# Fitting a minibinder to PTS glucose transporter subunit IIA

How can a small helical protein cover a surface where oily side chains lie among histidines, amides and charges? It must bury the oily groups without stranding polar ones that give up their water. That is the problem posed by our target, PTS glucose transporter subunit IIA from Clostridia.

Target sequence: MFNIFNKNNKVEFLAPMTGEIVKIEDVPDKVFAEKMLGDGIAINPSEGTIVAPCSGEIIQIFPTNHAVGIKTETNLELLIHIGIDTVKLNGKGFESFIEKGDKVKAGDKLIKIDLDYVKENAKSLITPLVITNMSEVDKMNKQQGSVVSGKDQVMEVIATR

Starting minibinder, 63 residues: MSKAERVLKMYEETGNLEANFEWVMVKGAARYVEKLGDDPEKKREKFKEILELIEDDFEEALQ

Structure prediction before any mutation:
């Protein structure tokens, strides 16, 4: 017969930045901390390269390059918001390697930031990774600790289909 | 009219996020509010509140 009942609707999300995992509730922005945009984790980064946490399509790249929207093949929509209050930097210290419509794989470089510049001029470097359509999520298992971008898992999601 | 108020009005006039909005943060806020068990007026006020909190991130707010 077949084993179609295995966990094929599982989506693994790798670290979008190297650093330390931060619980979403500890993000210094009420909108993220209270999960008003969805659930997920954050990274307190030690390096300035942002990579794709999973395979998908870039559905949005903000004009100042401070945030990215990605849609997976399993119809999950996610937001990576690089730092807090970073839109006010007007793109200074941010370099994009992507455009809307680009197909990406886990580990592909998306954006590079001047980490020291952003740290000095923004409210926080803490970078949320959230799923914005939580109705498509059956279960979310979150990790903790230190992670390397594109190598270590930060969370795993079981999609509802 | 504020950016948040313009977005709220567009949402109320169309009701279809996927056809009219490509803004992941606005879609996220709307999805959050739709799950609240409150009456429509409270949901509308909560949505307006969230939109005001994220309005600096709107693409149209960038120069």
């Amino acid at each position: 017969m077949f084993n179609i009942f295995n966990k094929n609707n599982k989506v693994e999300f790798l670290a979008p930045m190297t650093g330390e995992i931060v619980k979403i509730e500890d993000v210094p922005d009420k909108v993220f901390a209270e999960k008003m945009l969805g659930d997920g984790i954050a990274i307190n980064p030690s390096e300035g390269t942002i990579v794709a946490p999973c395979s998908g399509e870039i559905i949005q790249i903000f004009p100042t390059n401070h945030a990215v929207g990605i849609k997976t093949e399993t119809n999950l929509e996610l937001l990576i918001h690089i730092g807090i209050d970073t839109v006010k930097l007007n793109g200074k210290g941010f370099e994009s390697f992507i455009e809307k419509g680009d197909k990406v794989k886990a580990g592909d470089k998306l954006i590079k930031i001047d980490l020291d510049y952003v740290k000095e001029n923004a409210k926080s470097l803490i970078t949320p990774l959230v799923i914005t359509n939580m109705s498509e999520v059956d279960k979310m298992n979150k990790q903790q600790g230190s992670v390397v971008s594109g190598k270590d898992q930060v969370m795993e999601v079981i999609a509802t289909r | 009219m504020s950016k948040a108020e313009r977005v709220l009005k567009m949402y109320e006039e169309t009701g279809n996020l996927e056809a009219n909005f490509e803004w992941v943060m606005v879609k996220g806020a709307a999805r959050y509010v739709e799950k609240l068990g409150d009456d429509p007026e409270k949901k509308r006020e909560k949505f307006k509140e969230i939109l005001e909190l994220i309005e600096d991130d709107f693409e149209e707010a960038l120069q």

All structures and binding effects here are computed estimates that only experiments could confirm. Each variant is made from the running best, initially the starting design, and compared with it. Mutations are always in the binder, and target residues are identified as such.

## 1. V24Y+D57T

Problem: Explain whether V24Y+D57T gains or loses predicted affinity compared with the running best.

Solution: It loses a great deal, and no reliable bound arrangement emerges. In the starting design, V24 of helix 2 nestles among target I59, Q60, F62, G69 and L79, while D57 of helix 3 hydrogen-bonds to target H66 and H81. Tyrosine may be too bulky for the first site, or threonine too short for the second. Neither is kept.

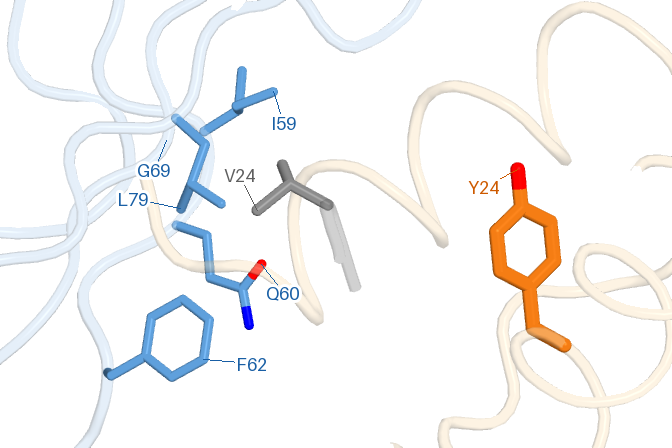
V24Y, overlaid on the earlier pose near target I59, Q60, F62 and L79, with the old side chain gray, the new one orange and target residues blue. In every panel, a dashed line is a polar contact in that particular model; a bond that most other predictions lack is treated as absent in the text.

## 2. E18M+K27F+D57E+L62F

Problem: If E18M+K27F+D57E+L62F were made, would predicted binding suffer?

Solution: Yes, severely, and the binder can no longer be placed with confidence. E18M removes a negative charge near target E77, but K27F sacrifices a salt bridge to that same residue. D57E lengthens the histidines' partner, and L62 has no lasting contact to lose. Blame cannot be apportioned, and the starting design stays.

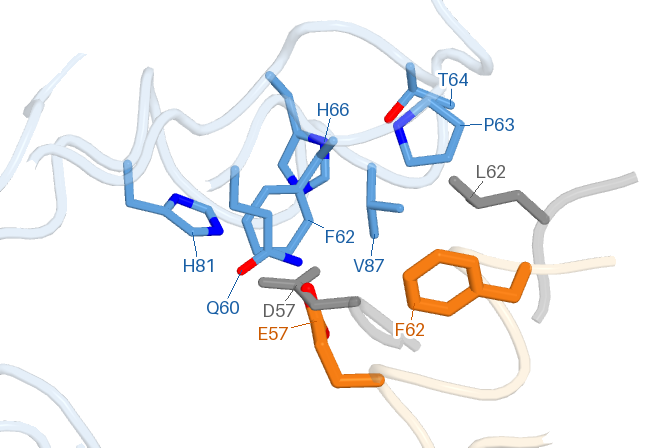
D57E and L62F, overlaid on the earlier pose near target F62, P63, H66 and H81.

## 3. L53M+D57E

Problem: For L53M+D57E, indicate the direction of any predicted change in binding.

Solution: Sharply downward, again without a trustworthy pose. L53 in helix 3 originally rests against target V31. Both mutations preserve chemical character while lengthening the side chain, which this design may be unable to accommodate. The shared D57E is a suspect, but it is not isolated, and both are dropped.

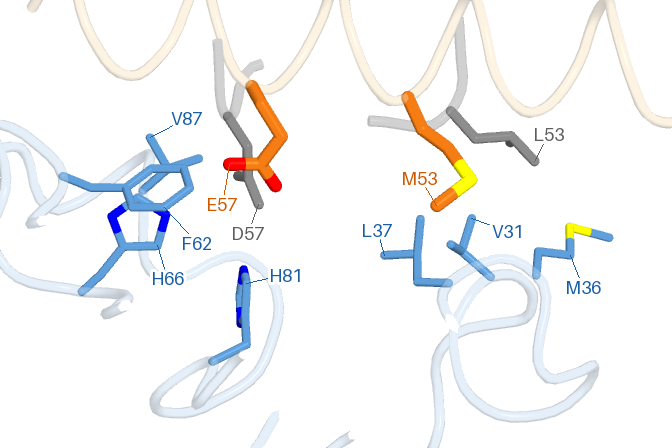
D57E and L53M, overlaid on the earlier pose near target V31, H66 and H81.

## 4. R6E+A19G+V24I+E60V

Problem: True or false: R6E+A19G+V24I+E60V is predicted to bind less tightly than the running best.

Solution: False; it is predicted to bind more tightly and becomes the running best. I24 retains the backbone hydrogen bond to target Q60 and lies against target F62, L78, L79 and T132. V60 meets target P63, T64 and V87, where glutamate made no lasting contact. Binder E18 also leaves the like-charged target E77, although binder E59 loses its contacts with target Q60 and P63. Positions 6 and 19 stay off the interface. Better hydrophobic packing is a plausible explanation, but the credit belongs to the set.

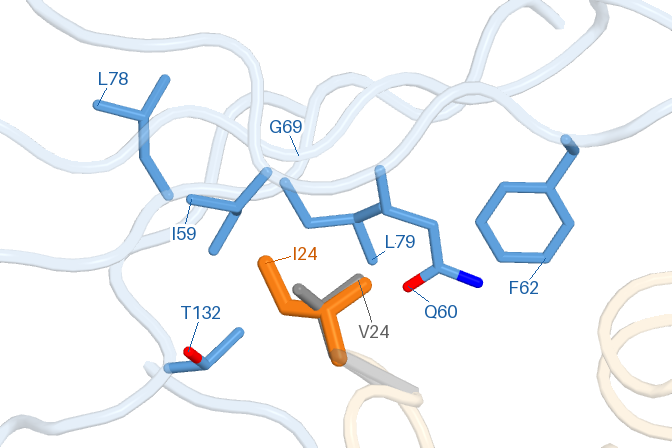
V24I among target Q60, F62, L78, L79 and T132.

## 5. K27R+D57E

Problem: Explain whether K27R+D57E gains or loses predicted affinity.

Solution: Neither; modelled affinity is conserved, and the running best stays. R27 maintains the salt bridge to target E77, and E57 still hydrogen-bonds to target H66 and H81. Glutamate can therefore fit here. Its poor showing in variants 2 and 3 may reflect the accompanying mutations or the earlier design.

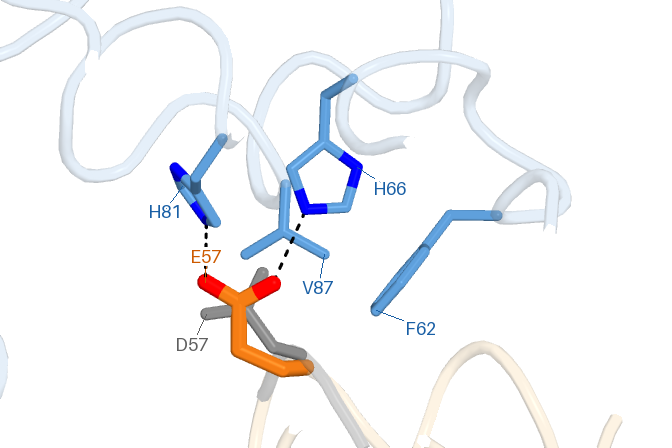
D57E beside target H66, H81 and V87.

## 6. A29I+L53D+I54M+D57Y

Problem: If A29I+L53D+I54M+D57Y were made, would predicted binding suffer?

Solution: Yes, heavily, so the set is discarded. Y57 lies against target F62, H66 and V87 but forfeits the histidine hydrogen bonds. M54 loses isoleucine's contact with target V31, and D53 makes no lasting contact. Near target K30, binder E49 loses its salt bridge and binder K46 brings a repelling charge. Gains such as I29 reaching target L37 apparently cannot compensate.

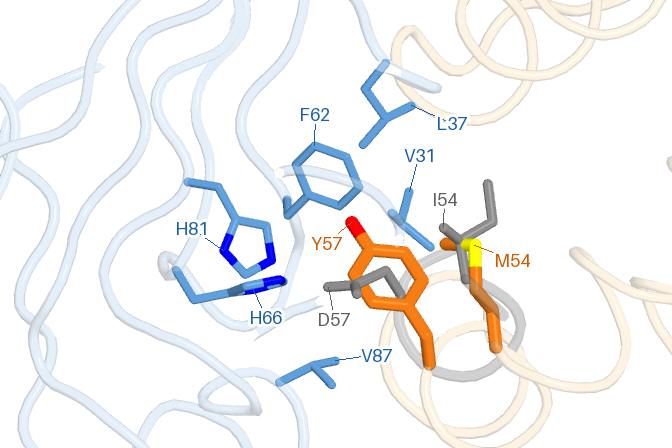
D57Y and I54M near target V31, F62, H66 and H81.

## 7. Y32I+I54W

Problem: For Y32I+I54W, indicate the direction of any predicted change in binding.

Solution: Steeply downward, and neither is kept. In helix 2, I32 holds target M36 but trades target K35 for L37. W54 extends beyond target V31 to D29, F32 and L37, hydrogen-bonding to the aspartate. Meanwhile binder M25 parts from target H81. The large indole may displace its neighbours, so touching more residues need not mean fitting better.

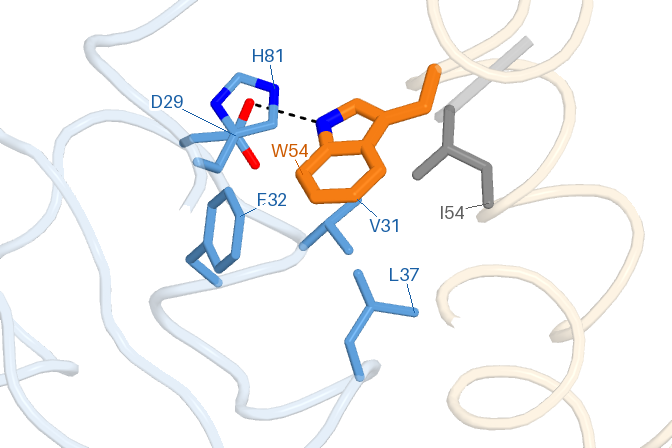
I54W near target D29, V31, F32 and L37.

## 8. I24Q+V60D

Problem: True or false: I24Q+V60D is predicted to bind less tightly than the running best.

Solution: True, so both are dropped. Q24 keeps the backbone bond to target Q60 and touches target I59, but abandons target F62, L78, L79 and T132. D60 retains valine's neighbours and adds hydrogen bonding to target T64. That probably fails to repay the lost packing and the cost of stripping water from polar groups.

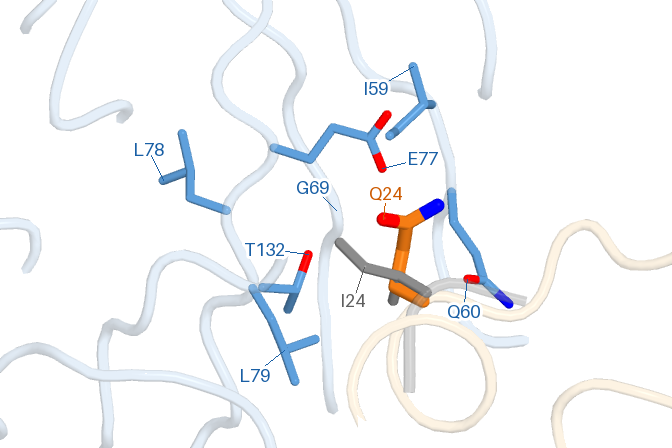
I24Q near target I59, Q60, L78 and L79.

## 9. N20A+E22A+P40E+L53K

Problem: Explain whether N20A+E22A+P40E+L53K gains or loses predicted affinity.

Solution: It loses affinity in the model and is set aside. E22A removes a loop salt bridge to target K100. K53 reaches target V31 but brings positive charge toward target K30, whose salt bridge with binder E49 disappears. Positions 20 and 40 make no lasting contact, so poorer charge pairing is a reasonable guess.

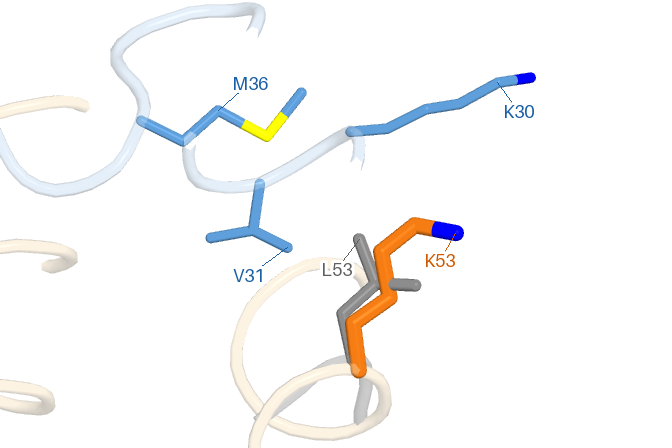
L53K near target K30, V31 and M36.

## 10. D38L+K48L

Problem: If D38L+K48L were made, would predicted binding suffer?

Solution: No, it would improve, and this becomes the running best. Neither loop position 38 nor position 48 in helix 3 engages the target, before or after. Elsewhere, binder E22 gains a backbone hydrogen bond to target Q60, and binder I24 releases target L78. These contacts do not clearly explain the gain, which may arise within the binder's own fold.

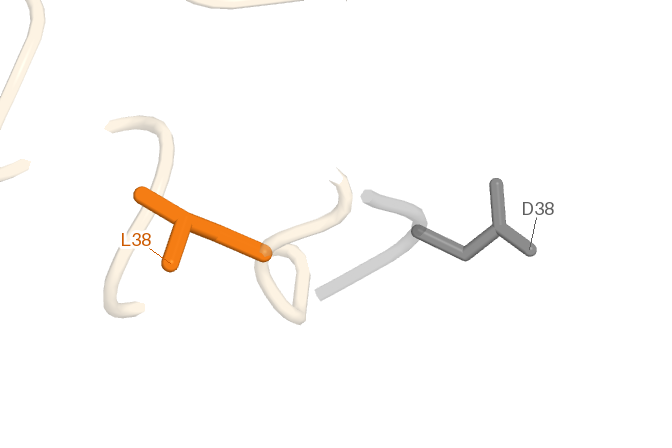
D38L, with the earlier binder overlaid on the variant's pose and no target residue near enough to draw.

## 11. I24L+I50N

Problem: For I24L+I50N, indicate the direction of any predicted change in binding.

Solution: Downward, so neither is carried forward. L24 keeps target L79 and T132 but exchanges target F62 for E77, and binder E22 loses its backbone bond to target Q60. N50 still touches target M36, now offering a polar amide to an oily side chain. Either leucine's different branching or that mismatch could be responsible.

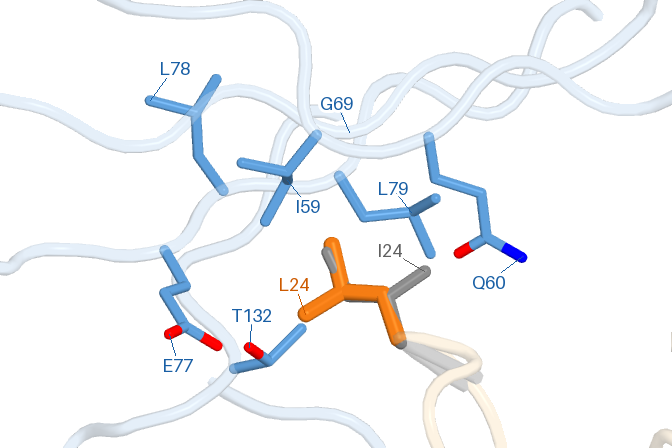
I24L near target Q60, E77, L79 and T132.

## 12. I24A+Y32E

Problem: True or false: I24A+Y32E is predicted to bind less tightly than the running best.

Solution: True, and the running best stands. A24 preserves the backbone bond to target Q60 but loses target F62, L79 and T132, probably leaving a gap. E32 gives up target K35 and sets a charged side chain against target M36, L37 and G38. Binder R31 also loses its hydrogen bond to target T132.

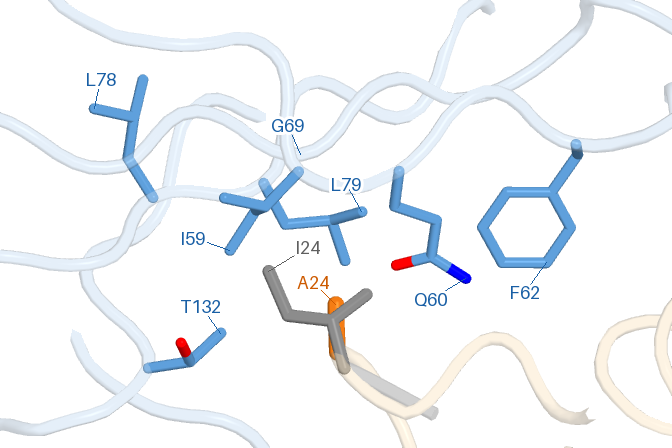
I24A near target Q60, F62, L79 and T132.

## 13. E22A+D57E

Problem: Explain whether E22A+D57E gains or loses predicted affinity.

Solution: Neither; computed affinity barely changes, and the pair is not adopted. E57 maintains the bonds to target H66 and H81. A22 touches target F62 while surrendering its links to target Q60 and K100. The K100 salt bridge thus seems dispensable, which points toward the other mutations in variant 9.

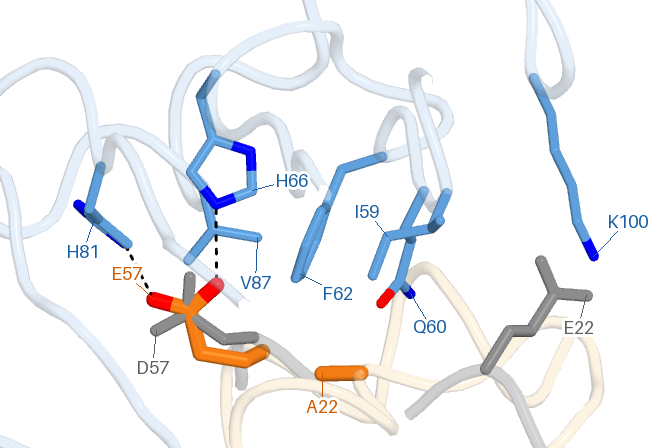
D57E and E22A near target Q60, F62, H66, H81 and K100.

## 14. F21A+K27R

Problem: If F21A+K27R were made, would predicted binding suffer?

Solution: No, it would hold steady, leaving the running best in place. Loop residue F21 has no lasting target contact, and alanine only grazes target Q60. R27 again pairs with target E77, suggesting that either positive side chain serves.

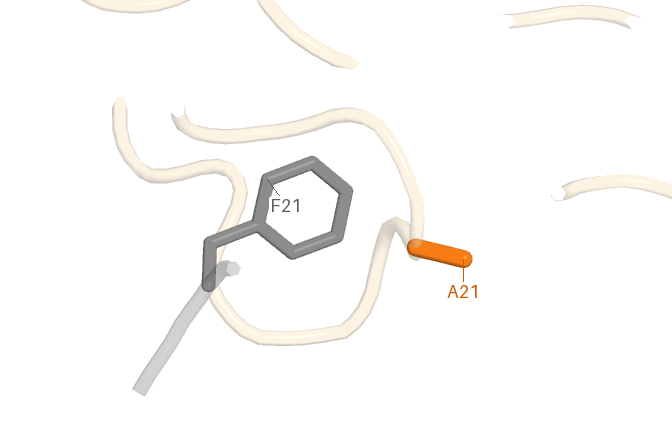
F21A, with the earlier binder overlaid on the variant's pose and no target residue near enough to draw.

## 15. A29G+Y32A+K35R+L53Y

Problem: For A29G+Y32A+K35R+L53Y, indicate the direction of any predicted change in binding.

Solution: Downward, and the set is dropped. Y53 spreads from target V31 to K30 and M36, and R35 settles against target M134. However, A32 loses tyrosine's contact with target K35. G29, like alanine, only brushes target M36 and L37, but glycine may loosen helix 2. These costs perhaps outweigh the added contacts.

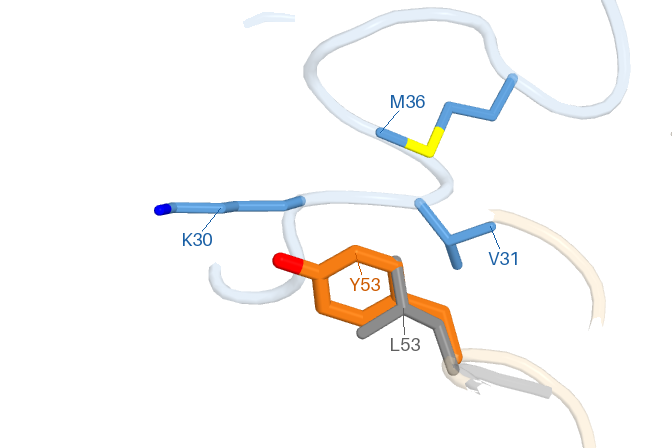
L53Y beside target K30, V31 and M36.

## 16. P40E+D57E

Problem: True or false: P40E+D57E is predicted to bind less tightly than the running best.

Solution: False; predicted binding is roughly equal, so nothing is carried forward. Position 40 in helix 3 stays clear of the target. E57 reproduces aspartate's contacts with target H66, H81 and V87, consistent with the carboxylate mattering more than its reach in this design.

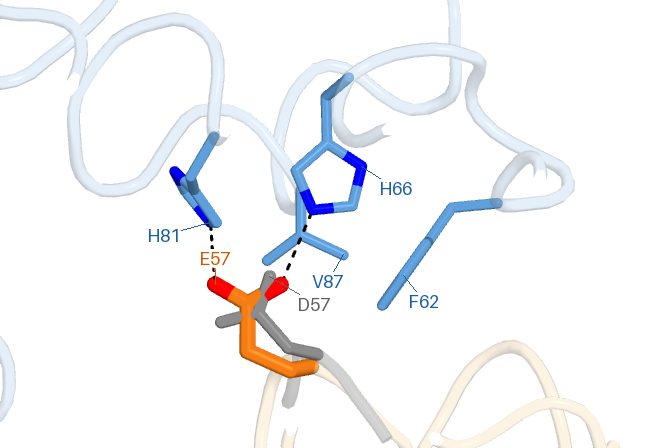
D57E beside target F62, H66, H81 and V87.

## 17. E22D+D57E

Problem: Explain whether E22D+D57E gains or loses predicted affinity.

Solution: Neither; expected affinity is about the same, and the running best remains. The shorter D22 loses the salt bridge to target K100, but hydrogen-bonds to target Q60 and touches target F62. E57 again holds the target histidines. The loop appears able to swap partners at little cost.

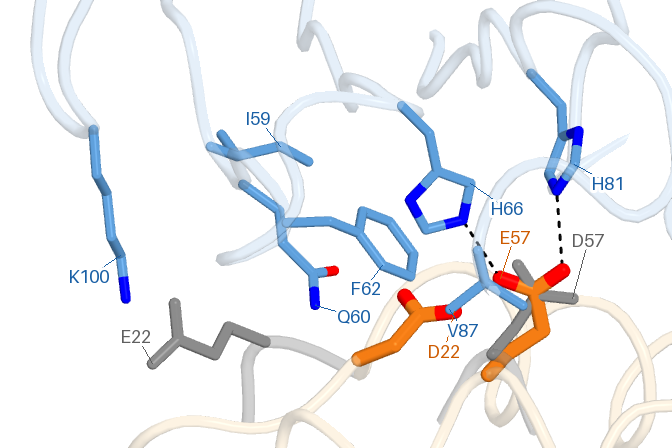
D57E and E22D near target Q60, F62, H66, H81 and K100.

## 18. W23S+F58L

Problem: If W23S+F58L were made, would predicted binding suffer?

Solution: No, it would improve, giving a new running best. Loop residue W23 only skims target Q60, whereas S23 hydrogen-bonds to it. Binder I24 shifts from target F62 toward E77 and L78, and binder E22 releases target Q60 and K100. A small polar residue may seat the loop better. Position 58 makes no lasting contact either way, but an indirect contribution from F58L cannot be excluded.

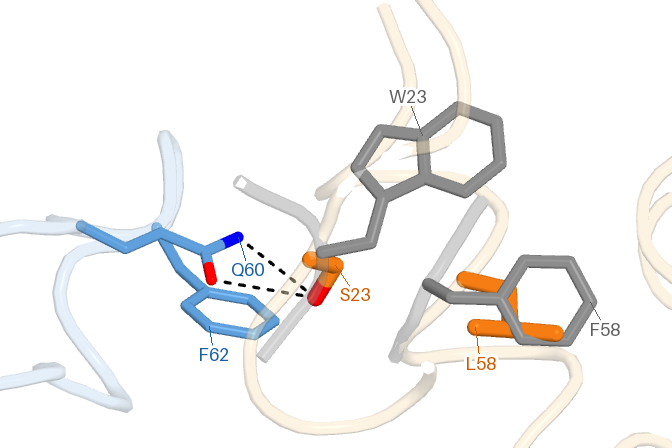
W23S and F58L near target Q60 and F62.

## 19. R31N+E49Y

Problem: For R31N+E49Y, indicate the direction of any predicted change in binding.

Solution: There is no clear change, and the pair is not adopted. In helix 2, N31 gives up arginine's salt bridge to target E77 and hydrogen bond to target T132, bonding instead to target S135 and the backbone of target M134. Y49 replaces the salt bridge to target K30 with a hydrogen bond, and binder L53 settles against target K30 and V31. The new contacts seem to offset the lost ones.

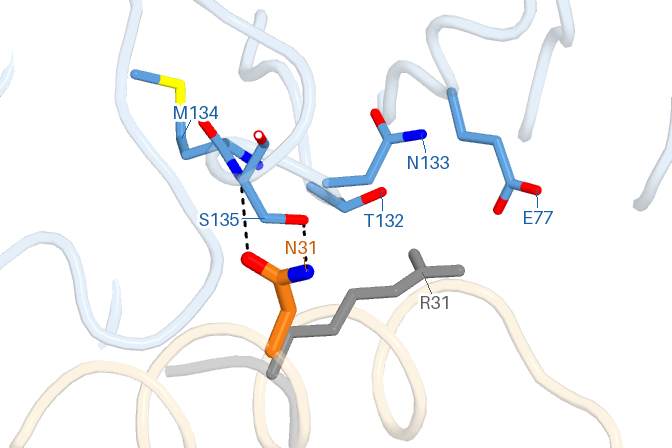
R31N near target E77, T132, N133, M134 and S135.

## The resulting design

The overall best is variant 18, which carries R6E+A19G+W23S+V24I+D38L+K48L+F58L+E60V. It is predicted to bind far better than the starting design, with a confidently modelled interface.

Final sequence: MSKAEEVLKMYEETGNLEGNFESIMVKGAARYVEKLGLDPEKKREKFLEILELIEDDLEVALQ

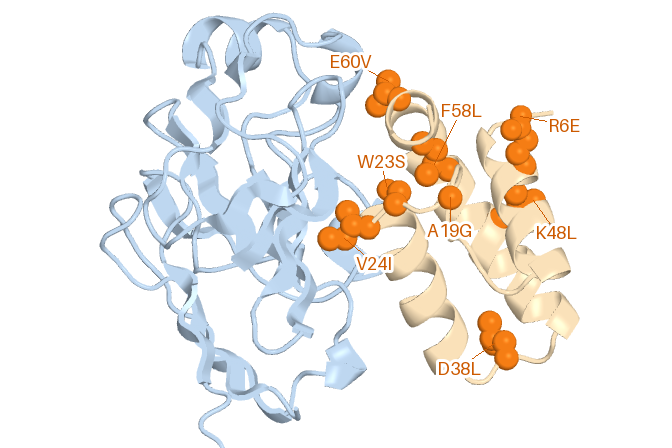
The final complex, with the target pale blue, the binder pale orange and side chains that differ from the start as orange spheres.

## What this target wants from a binder

The predictions favor a hydrophobic centre with well-placed polar partners. Binder position 24 appears to suit a branched residue like isoleucine, lying against target L78, L79 and T132 while its backbone bonds to target Q60. Binder M25 covers target F62, L79 and H81. Binder Y32 and I50 cover target M36, while binder I54 meets target V31, binder V60 meets target T64 and V87, and binder A61 meets target F62.

At binder position 57 they favor a carboxylate facing target H66 and H81. Aspartate serves throughout, and glutamate is comparable in the improved designs. Position 27 takes lysine or arginine opposite target E77, and serine at 23 supplies a hydrogen bond to target Q60. Binder R31, E49 and D56 pair with target E77, K30 and K88 respectively, although the first two can be exchanged together for hydrogen-bonding residues.

The predictions disfavor variants with tyrosine, glutamine, leucine or alanine at 24, a non-acidic residue at 57, or replacements for Y32, I50, L53 or I54. Because those mutations all come in combinations, treat them as cautions about size and polarity, and judge any added contact by what it displaces.